User: This site on a bacterial nitroreductase mixes charged side chains, many of them basic, with exposed loop backbone and patches of nonpolar surface. How can a 94-residue minibinder suit all three?

Target: MNETLKNIRNRRSTRAFLPEQINGAHLTEIIDAGIYAPSANNQQPWHFTVIQRKDIIDRLSDAFKEIAKDSDNEYIRRFSDNEKFHVFYNAPTVVLVSGDINIKSAPVDCGIATQNMLIAAESLEIGSCWVGLIAILLNSEKGKDFIKELEIPEGFKQIHAFCLGYKKIEVTNAPKRKENNVNYIK

Starting binder: GVDFDYDELMDHVEDVLLELRSVPPERPDAADLQEAIALEIKGALDDLAERQQKEDANGPLPDGSPVATPEQRARYEELKAEYEAALATIAAQQ

In silico complex, binder last:
């Protein structure tokens, strides 16, 4: 099995990270993998905001947990009760993924770009985890000040984030794969 | 708000259980990591259980569909058992 297939098979969500910042050249390669993703009509409707400041990352997590306290959703409320929970798992690098609101395919295109970046990270032995929860904060009224501080351009909706860092824990097994979800027409 | 459906929460539990089992017990911080990961799993399992309890008490959704099918409930019990076994293994390491 070639290295591309190995990295696709081996990539797992990492939820425990070492505090050391990832190599800058590797970060550049990871972001470039996202930029080279395909998109509908080659519209490339994404904007990536890379955050490597711990104070900002922690403020985002704290703000999410504050919103979680008031959520109508009980599962989301439980995050506010967990003092050890960090929405980015204390990762030293966070990438916010935003999509052009005028392009219907933007959420799918952003997901494709993100998956490219997760595989690139795995190939560089950098752990990653998709973070959907942060979109709740960033698209809320409380998120508006963060959008300005982070200089996210107007006309973009926050789709998701992902975090990057060196792995504290190596997850070696995949979750059980579902059966009977492939059909061949020969 | 973003709602997680029943299967999405169970998929999350399965994924995080793999992480819990992957914590090397010899790490100086193993207990702290295990506790943090276990609390996340517990939160998701408790939500799933609460949805089942509301259906048991109040009946199915207004449109007649179940909150959790028998197959979904069976998968929940399997994941809960795996979580409890993982906690027992962690306790035995102490």
């Amino acid at each position: 099995m070639n290295e591309t297939l190995k990295n696709i098979r081996n990539r797992r969500s990492t939820r425990a990270f070492l505090p050391e910042q990832i190599n800058g050249a590797h970060l550049t390669e990871i972001i470039d993998a996202g930029i080279y993703a395909p998109s509908a009509n080659n519209q490339q409707p994404w904007h990536f905001t890379v955050i490597q400041r711990k104070d900002i990352i922690d403020r985002l997590s704290d703000a999410f947990k504050e919103i979680a306290k008031d959520s109508d959703n009980e599962y989301i409320r439980r995050f506010s009760d967990n003092e050890k929970f960090h929405v980015f798992y204390n990762a030293p690098t966070v990438v916010l993924v935003s999509g052009d609101i005028n392009i219907k395919s933007a959420p799918v295109d952003c997901g494709i770009a993100t998956q490219n970046m997760l595989i690139a990270a795995e190939s560089l032995e950098i752990g990653s985890c998709w973070v959907g929860l942060i979109a709740i904060l960033l698209n809320s009224e409380k998120g508006k000040d963060f959008i300005k501080e982070l200089e996210i351009p107007e006309g973009f909706k926050q789709i998701h984030a992902f975090c990057l860092g060196y792995k504290k824990i190596e997850v070696t097994n995949a979750p059980k794969r579902k059966e009977n979800n492939v059909n061949y027409i020969k | 708000g973003v709602d997680f459906d029943y299967d999405e929460l169970m998929d999350h539990v399965e994924d995080v259980l793999l992480e819990l089992r992957s914590v090397p017990p010899e790490r100086p911080d193993a207990a702290d990591l295990q506790e943090a990961i276990a609390l996340e799993i517990k939160g998701a399992l408790d939500d799933l259980a609460e949805r089942q309890q509301k259906e048991d008490a109040n009946g199915p959704l207004p449109d007649g569909s179940p909150v959790a099918t028998p197959e979904q409930r069976a998968r929940y019990e399997e994941l809960k058992a795996e979580y409890e076994a993982a906690l027992a293994t962690i306790a035995a390491q102490q």

Reply: The binder presents two helices and their neighboring loops, and each edit is judged against the reference, the best design so far. All structures and binding outcomes here are computed predictions, not measurements.

User: Round 1 is I37F. What happens?

Reply: Binder I37, in helix 2, only grazes target I169. The edit is predicted to strengthen binding greatly and joins the reference. F37 rests against target R15 and I169, suggesting that the larger ring fills space that isoleucine leaves open.

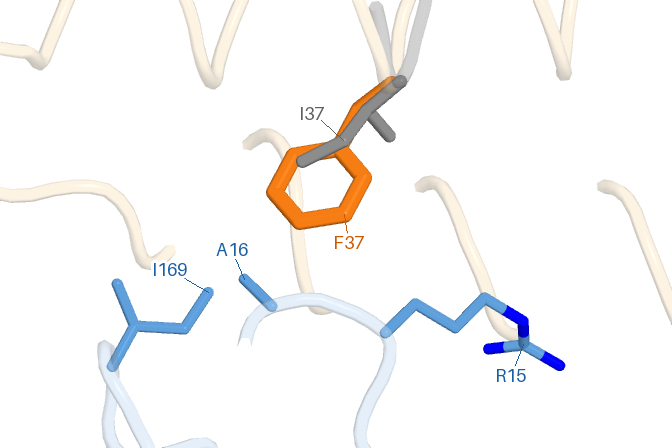
I37F near target R15, A16 and I169, with the old side chain gray, the new one orange and target residues blue. Each close-up shows one of several predicted models, with close polar atoms joined by dashes; the text counts only contacts that most of the models share.

User: What about L18N in helix 1?

Reply: Binder L18 lies along the target loop at N173, A174 and P175. The variant is about level by the score, so leucine stays. N18 only brushes that loop, while binder D15 gains contact with target P175. The leucine's packing appears dispensable.

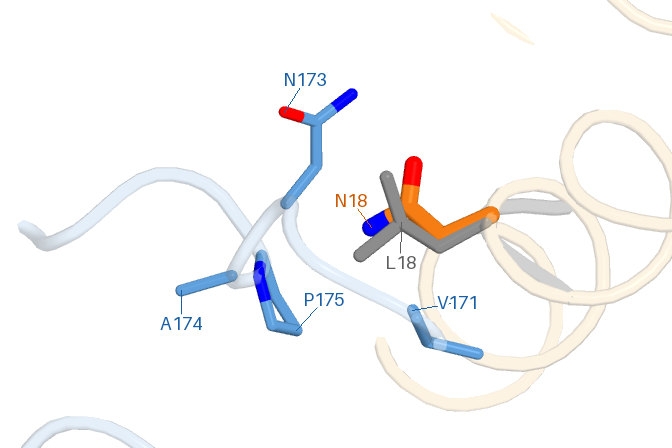
L18N beside target V171, N173, A174 and P175.

User: How does K54T fare?

Reply: Binder K54, in helix 2, forms a salt bridge with target E74. Threonine is strongly disfavored by the calculation and is dropped. T54 has no lasting target contact, and binder F4 loses its packing against target Y75, I76 and L133. Reaching E74 probably takes a long, positive side chain.

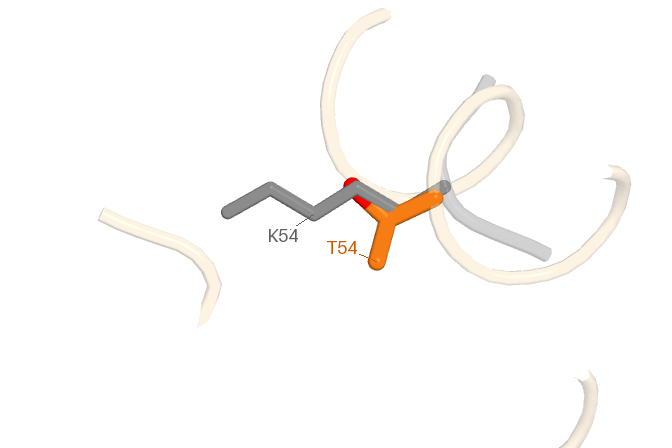
K54T with the old binder laid onto the new pose and no target residue near enough to draw.

User: And H12V?

Reply: Binder H12, in helix 1, sits at the fringe of target R15, Y75 and Y89. The variant is far inferior by the score, so histidine remains. V12 just skims Y75, and binder E35 and A36 lose packing against target K84, although binder D15 gains a salt bridge to target R12. Such light contacts at position 12 hardly explain the large effect; valine's poor fit to helices may contribute.

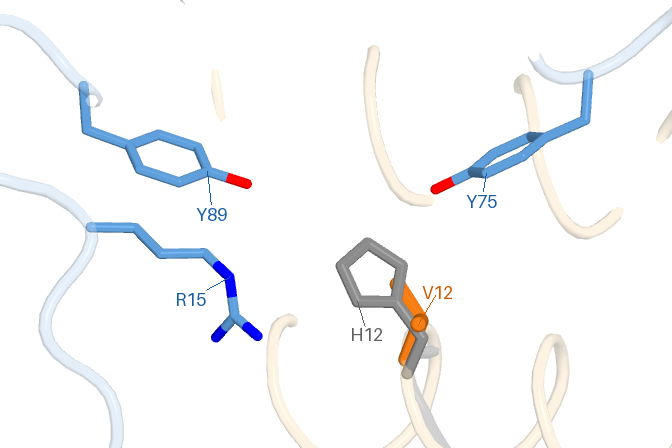
H12V among target R15, Y75 and Y89.

User: Round 5 combines L39E/D47M. What follows?

Reply: Both sit in helix 2, where L39 contacts target N82 and K84, and D47 touches target Y75 close to the like charge of E74. The pair is expected to hurt, and neither edit is kept. E39 retains only a faint touch on N82, while M47 lies against target E74, Y75 and R78. Lost leucine packing or methionine's bulk could be responsible, but this round cannot separate them.

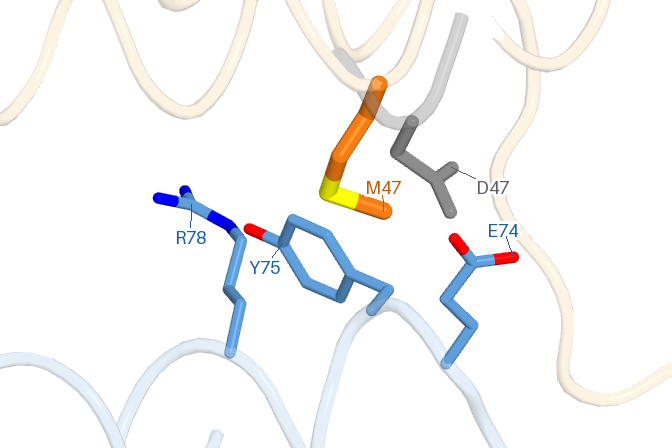
D47M beside target E74, Y75 and R78.

User: What does R27L do in the loop between the helices?

Reply: Binder R27 hydrogen bonds to the backbone of target K168, near that lysine's positive charge. Predicted binding is essentially unchanged, and the reference stands. L27 packs against K168 instead, so losing the hydrogen bond may offset the relief from repulsion.

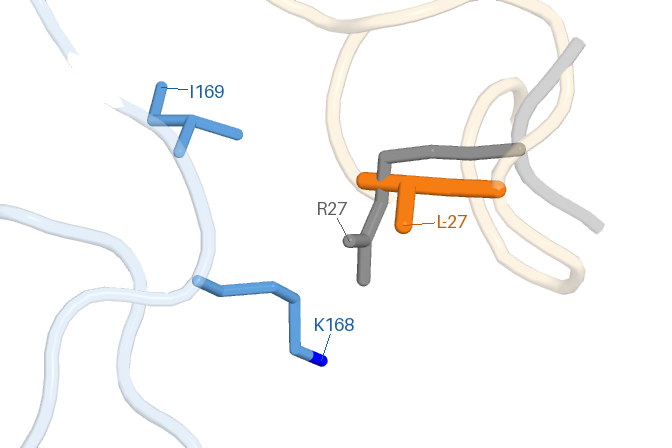
R27L near target K168 and I169.

User: How about L9I/D47A?

Reply: Binder L9, in helix 1, and D47 both touch target Y75, with the aspartate near target E74. This pair is superior by the score and becomes part of the reference. I9 keeps the tyrosine contact, and A47 fits against E74 and Y75. Binder E50 gains a salt bridge to target R77, while binder E40 and R51 gain packing against target F85 and E74, respectively. Removing an acid without adding bulk may let the helix settle better, though neither edit can be credited alone.

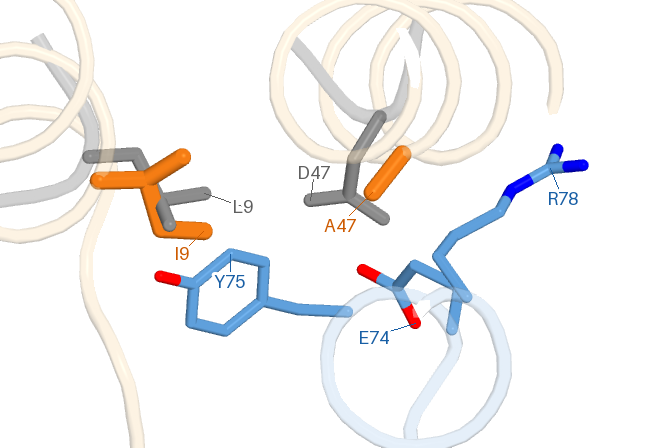
L9I/D47A with target E74, Y75 and R78.

User: What comes of E19N in round 8?

Reply: Binder E19, in helix 1, makes a salt bridge with target R15, hydrogen bonds to its backbone, and packs against it and target I169 and V171. The calculation favors the edit, which is carried forward. N19 gives up the salt bridge but bonds to the backbone of target S13 and R15, still touching R15 and I169. A shorter, neutral polar group seems to suit this loop. Binder F4 also shifts to target E74, leaving Y75, I76 and L133, so that earlier packing looks inessential.

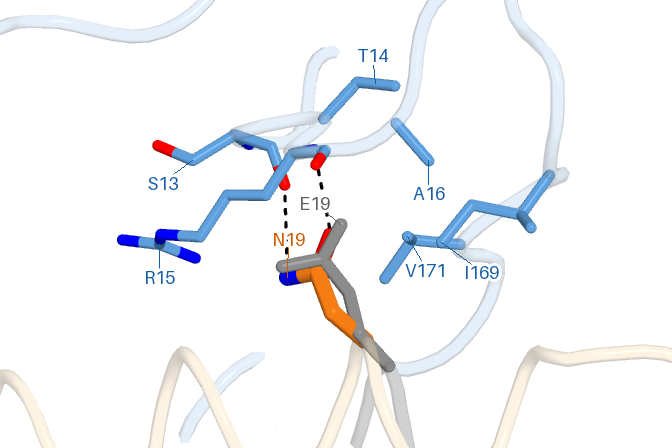
E19N among target S13, T14, R15, A16, I169 and V171.

User: And V16E, one helical turn away?

Reply: Binder V16 leans on target R15. Glutamate is predicted to weaken binding, so valine is retained. E16 adds a salt bridge to R15, but binder N19 loses its packing there and its hydrogen bonds to the target backbone. The new charge pair apparently displaces a more useful arrangement.

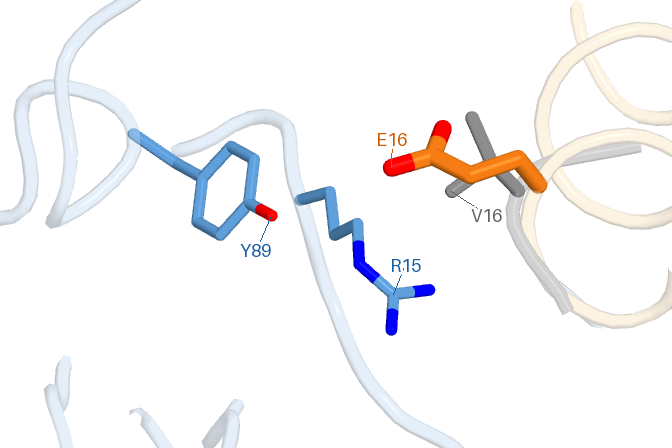
V16E near target R15 and Y89.

User: What is the result for H12E/L18N?

Reply: Binder H12 lightly contacts target R15, Y75 and Y89, while L18 covers target N173, A174 and P175. Together the edits make little difference to the score and are not adopted. E12 forms a salt bridge with R15, and N18 touches N173 and bonds to its backbone. Since L18N alone is neutral on an earlier reference, position 12 probably tolerates glutamate better than valine.

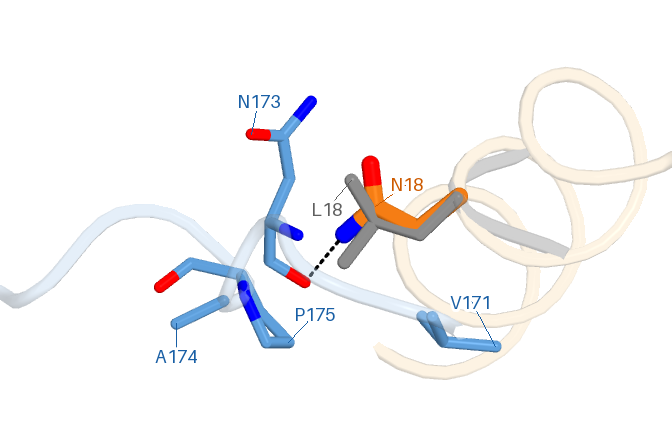
L18N alongside target V171, N173, A174 and P175.

User: How does E35L compare?

Reply: Binder E35, in helix 2, lies against target K84 and pairs with its charge. The edit is expected neither to help nor to hurt, so E35 stays. L35 preserves only the packing, which suggests that this salt bridge adds little, as is common where water competes for the charges.

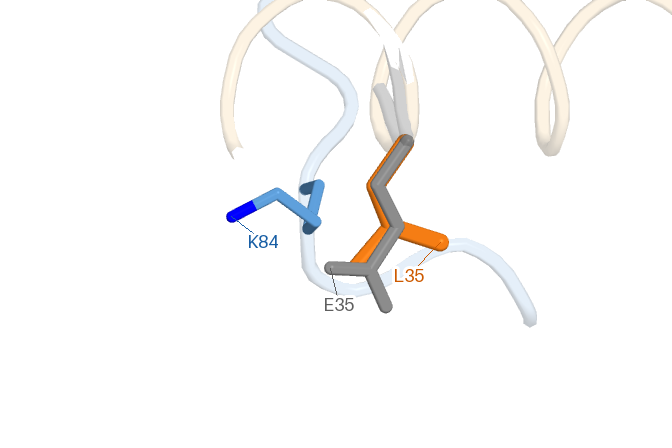
E35L next to target K84.

User: What about lengthening an acid with D15E?

Reply: Binder D15, in helix 1, has both packing and a salt bridge with target R15. The calculation has no real preference, leaving the reference as it is. E15 keeps the bridge and moves its packing to target P175, so either length seems able to supply the charge.

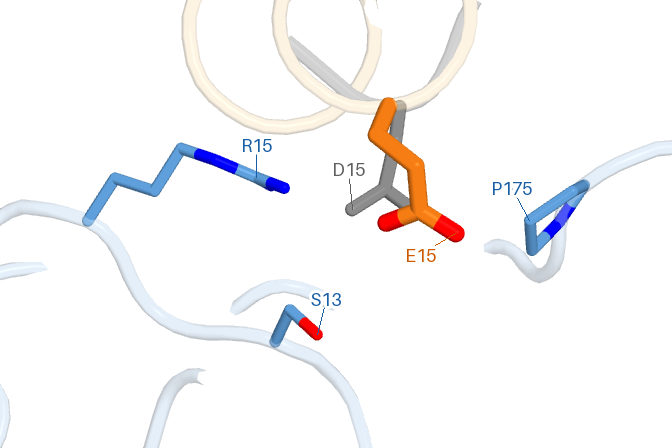
D15E with target S13, R15 and P175.

User: Round 13 is R27Q. What changes?

Reply: In the current reference, binder R27 rests against target K168 despite their like charges. Glutamine scores about the same and is not kept. Q27 holds that contact, and binder L33 gains one with target A16. The repulsion is probably mild.

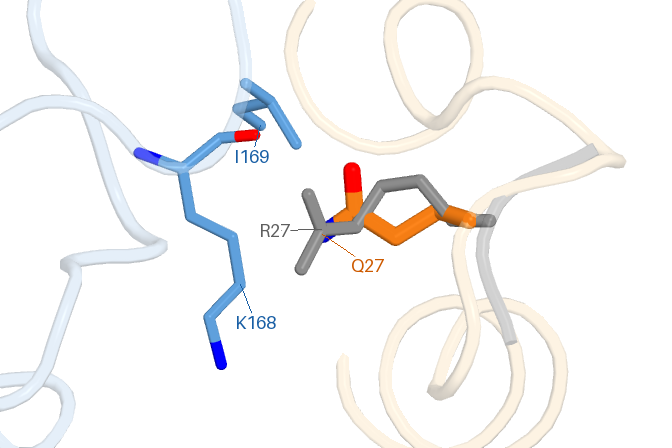
R27Q beside target K168 and I169.

User: And L33K?

Reply: Binder L33, in helix 2, packs against target K168. Lysine is disfavored by the calculation, so leucine remains. K33 loses that packing and only grazes target R15 and A16, although binder D32 gains a salt bridge to target K84. A positive charge likely fits poorly between these basic residues, whereas leucine can use the target lysine's hydrocarbon stem.

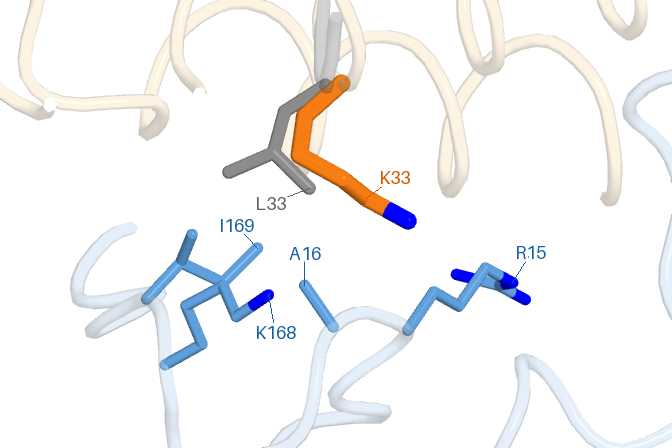
L33K among target R15, A16, K168 and I169.

User: What does R27L do on this reference?

Reply: Binder R27 still touches the similarly charged target K168. Predicted binding again holds steady, and arginine stays. L27 contacts K168, while binder L33 shifts from K168 to target A16. This loop position appears tolerant of quite different side chains.

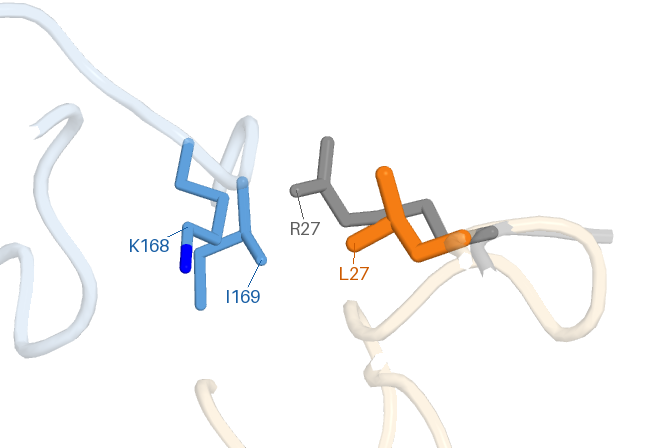
R27L with target K168 and I169.

User: How does I9M/N19H turn out?

Reply: Binder I9 touches target Y75, and N19 bonds to the backbone of target S13 and R15 while contacting R15 and I169. The pair is inferior by the score and is set aside. M9 still meets Y75. H19 packs against R15 and target V171 and keeps the S13 bond, but loses the one to R15. Target R78 also loses its packing with binder D46 and its salt bridge with binder E50. Histidine may be too bulky here, but methionine could also be responsible.

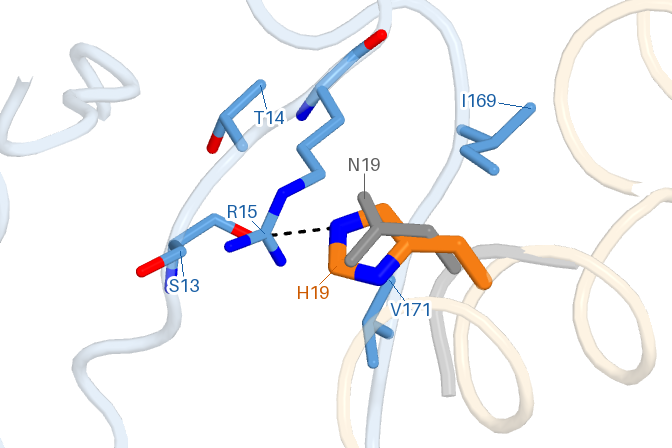
N19H near target S13, T14, R15, I169 and V171.

User: And N19S?

Reply: Binder N19 has those same backbone bonds to target S13 and R15, plus packing against R15 and I169. Serine is roughly equal by the score, so asparagine stays. S19 hydrogen bonds to R15, and binder R27 regains its bond to the backbone of target K168. Being small, neutral and polar may matter more than asparagine's exact bonding pattern.

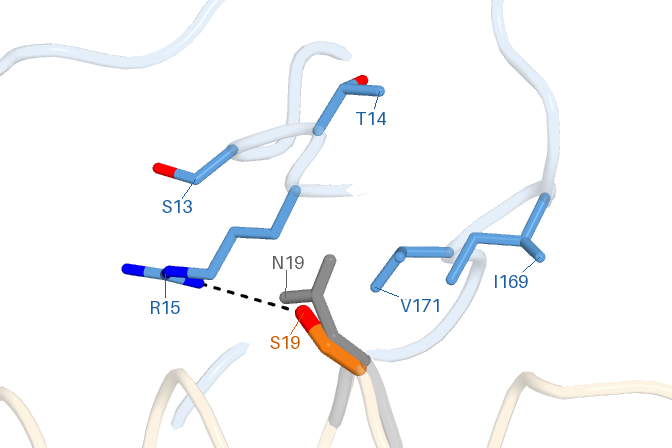
N19S beside target S13, T14, R15, I169 and V171.

User: Which design is best overall?

Reply: The reference carrying L9I/E19N/I37F/D47A is far superior to the start by the score, and its interface is predicted with confidence.

Final binder: GVDFDYDEIMDHVEDVLLNLRSVPPERPDAADLQEAFALEIKGALDALAERQQKEDANGPLPDGSPVATPEQRARYEELKAEYEAALATIAAQQ

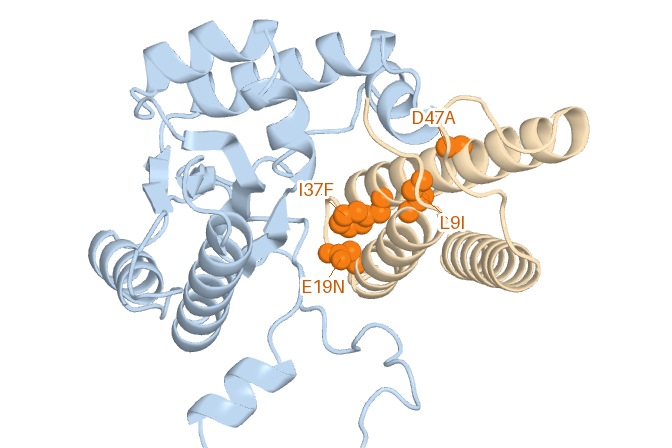
The final complex, with the target pale blue, the binder pale orange and side chains that differ from the start as orange spheres.

User: What does this target want from a binder?

Reply: Around target R15 and I169, the predictions favor an aromatic ring at binder position 37 and a small, neutral polar residue at 19. They prefer nonpolar packing at binder 16 and 33, and accept either acid at 15. At the target helix bearing E74 and Y75, they favor lysine at binder 54, along with isoleucine at 9 and alanine at 47, supported only as a pair. Binder positions 18, 27 and 35 tolerate the alternatives tried.

The predictions argue most strongly against binder valine at 12 and threonine at 54. They also disfavor glutamate at 16, lysine at 33, and the pairs L39E/D47M and I9M/N19H. Although the site is rich in positive charge, an added salt bridge is not expected to help if it disturbs nearby packing and backbone hydrogen bonds.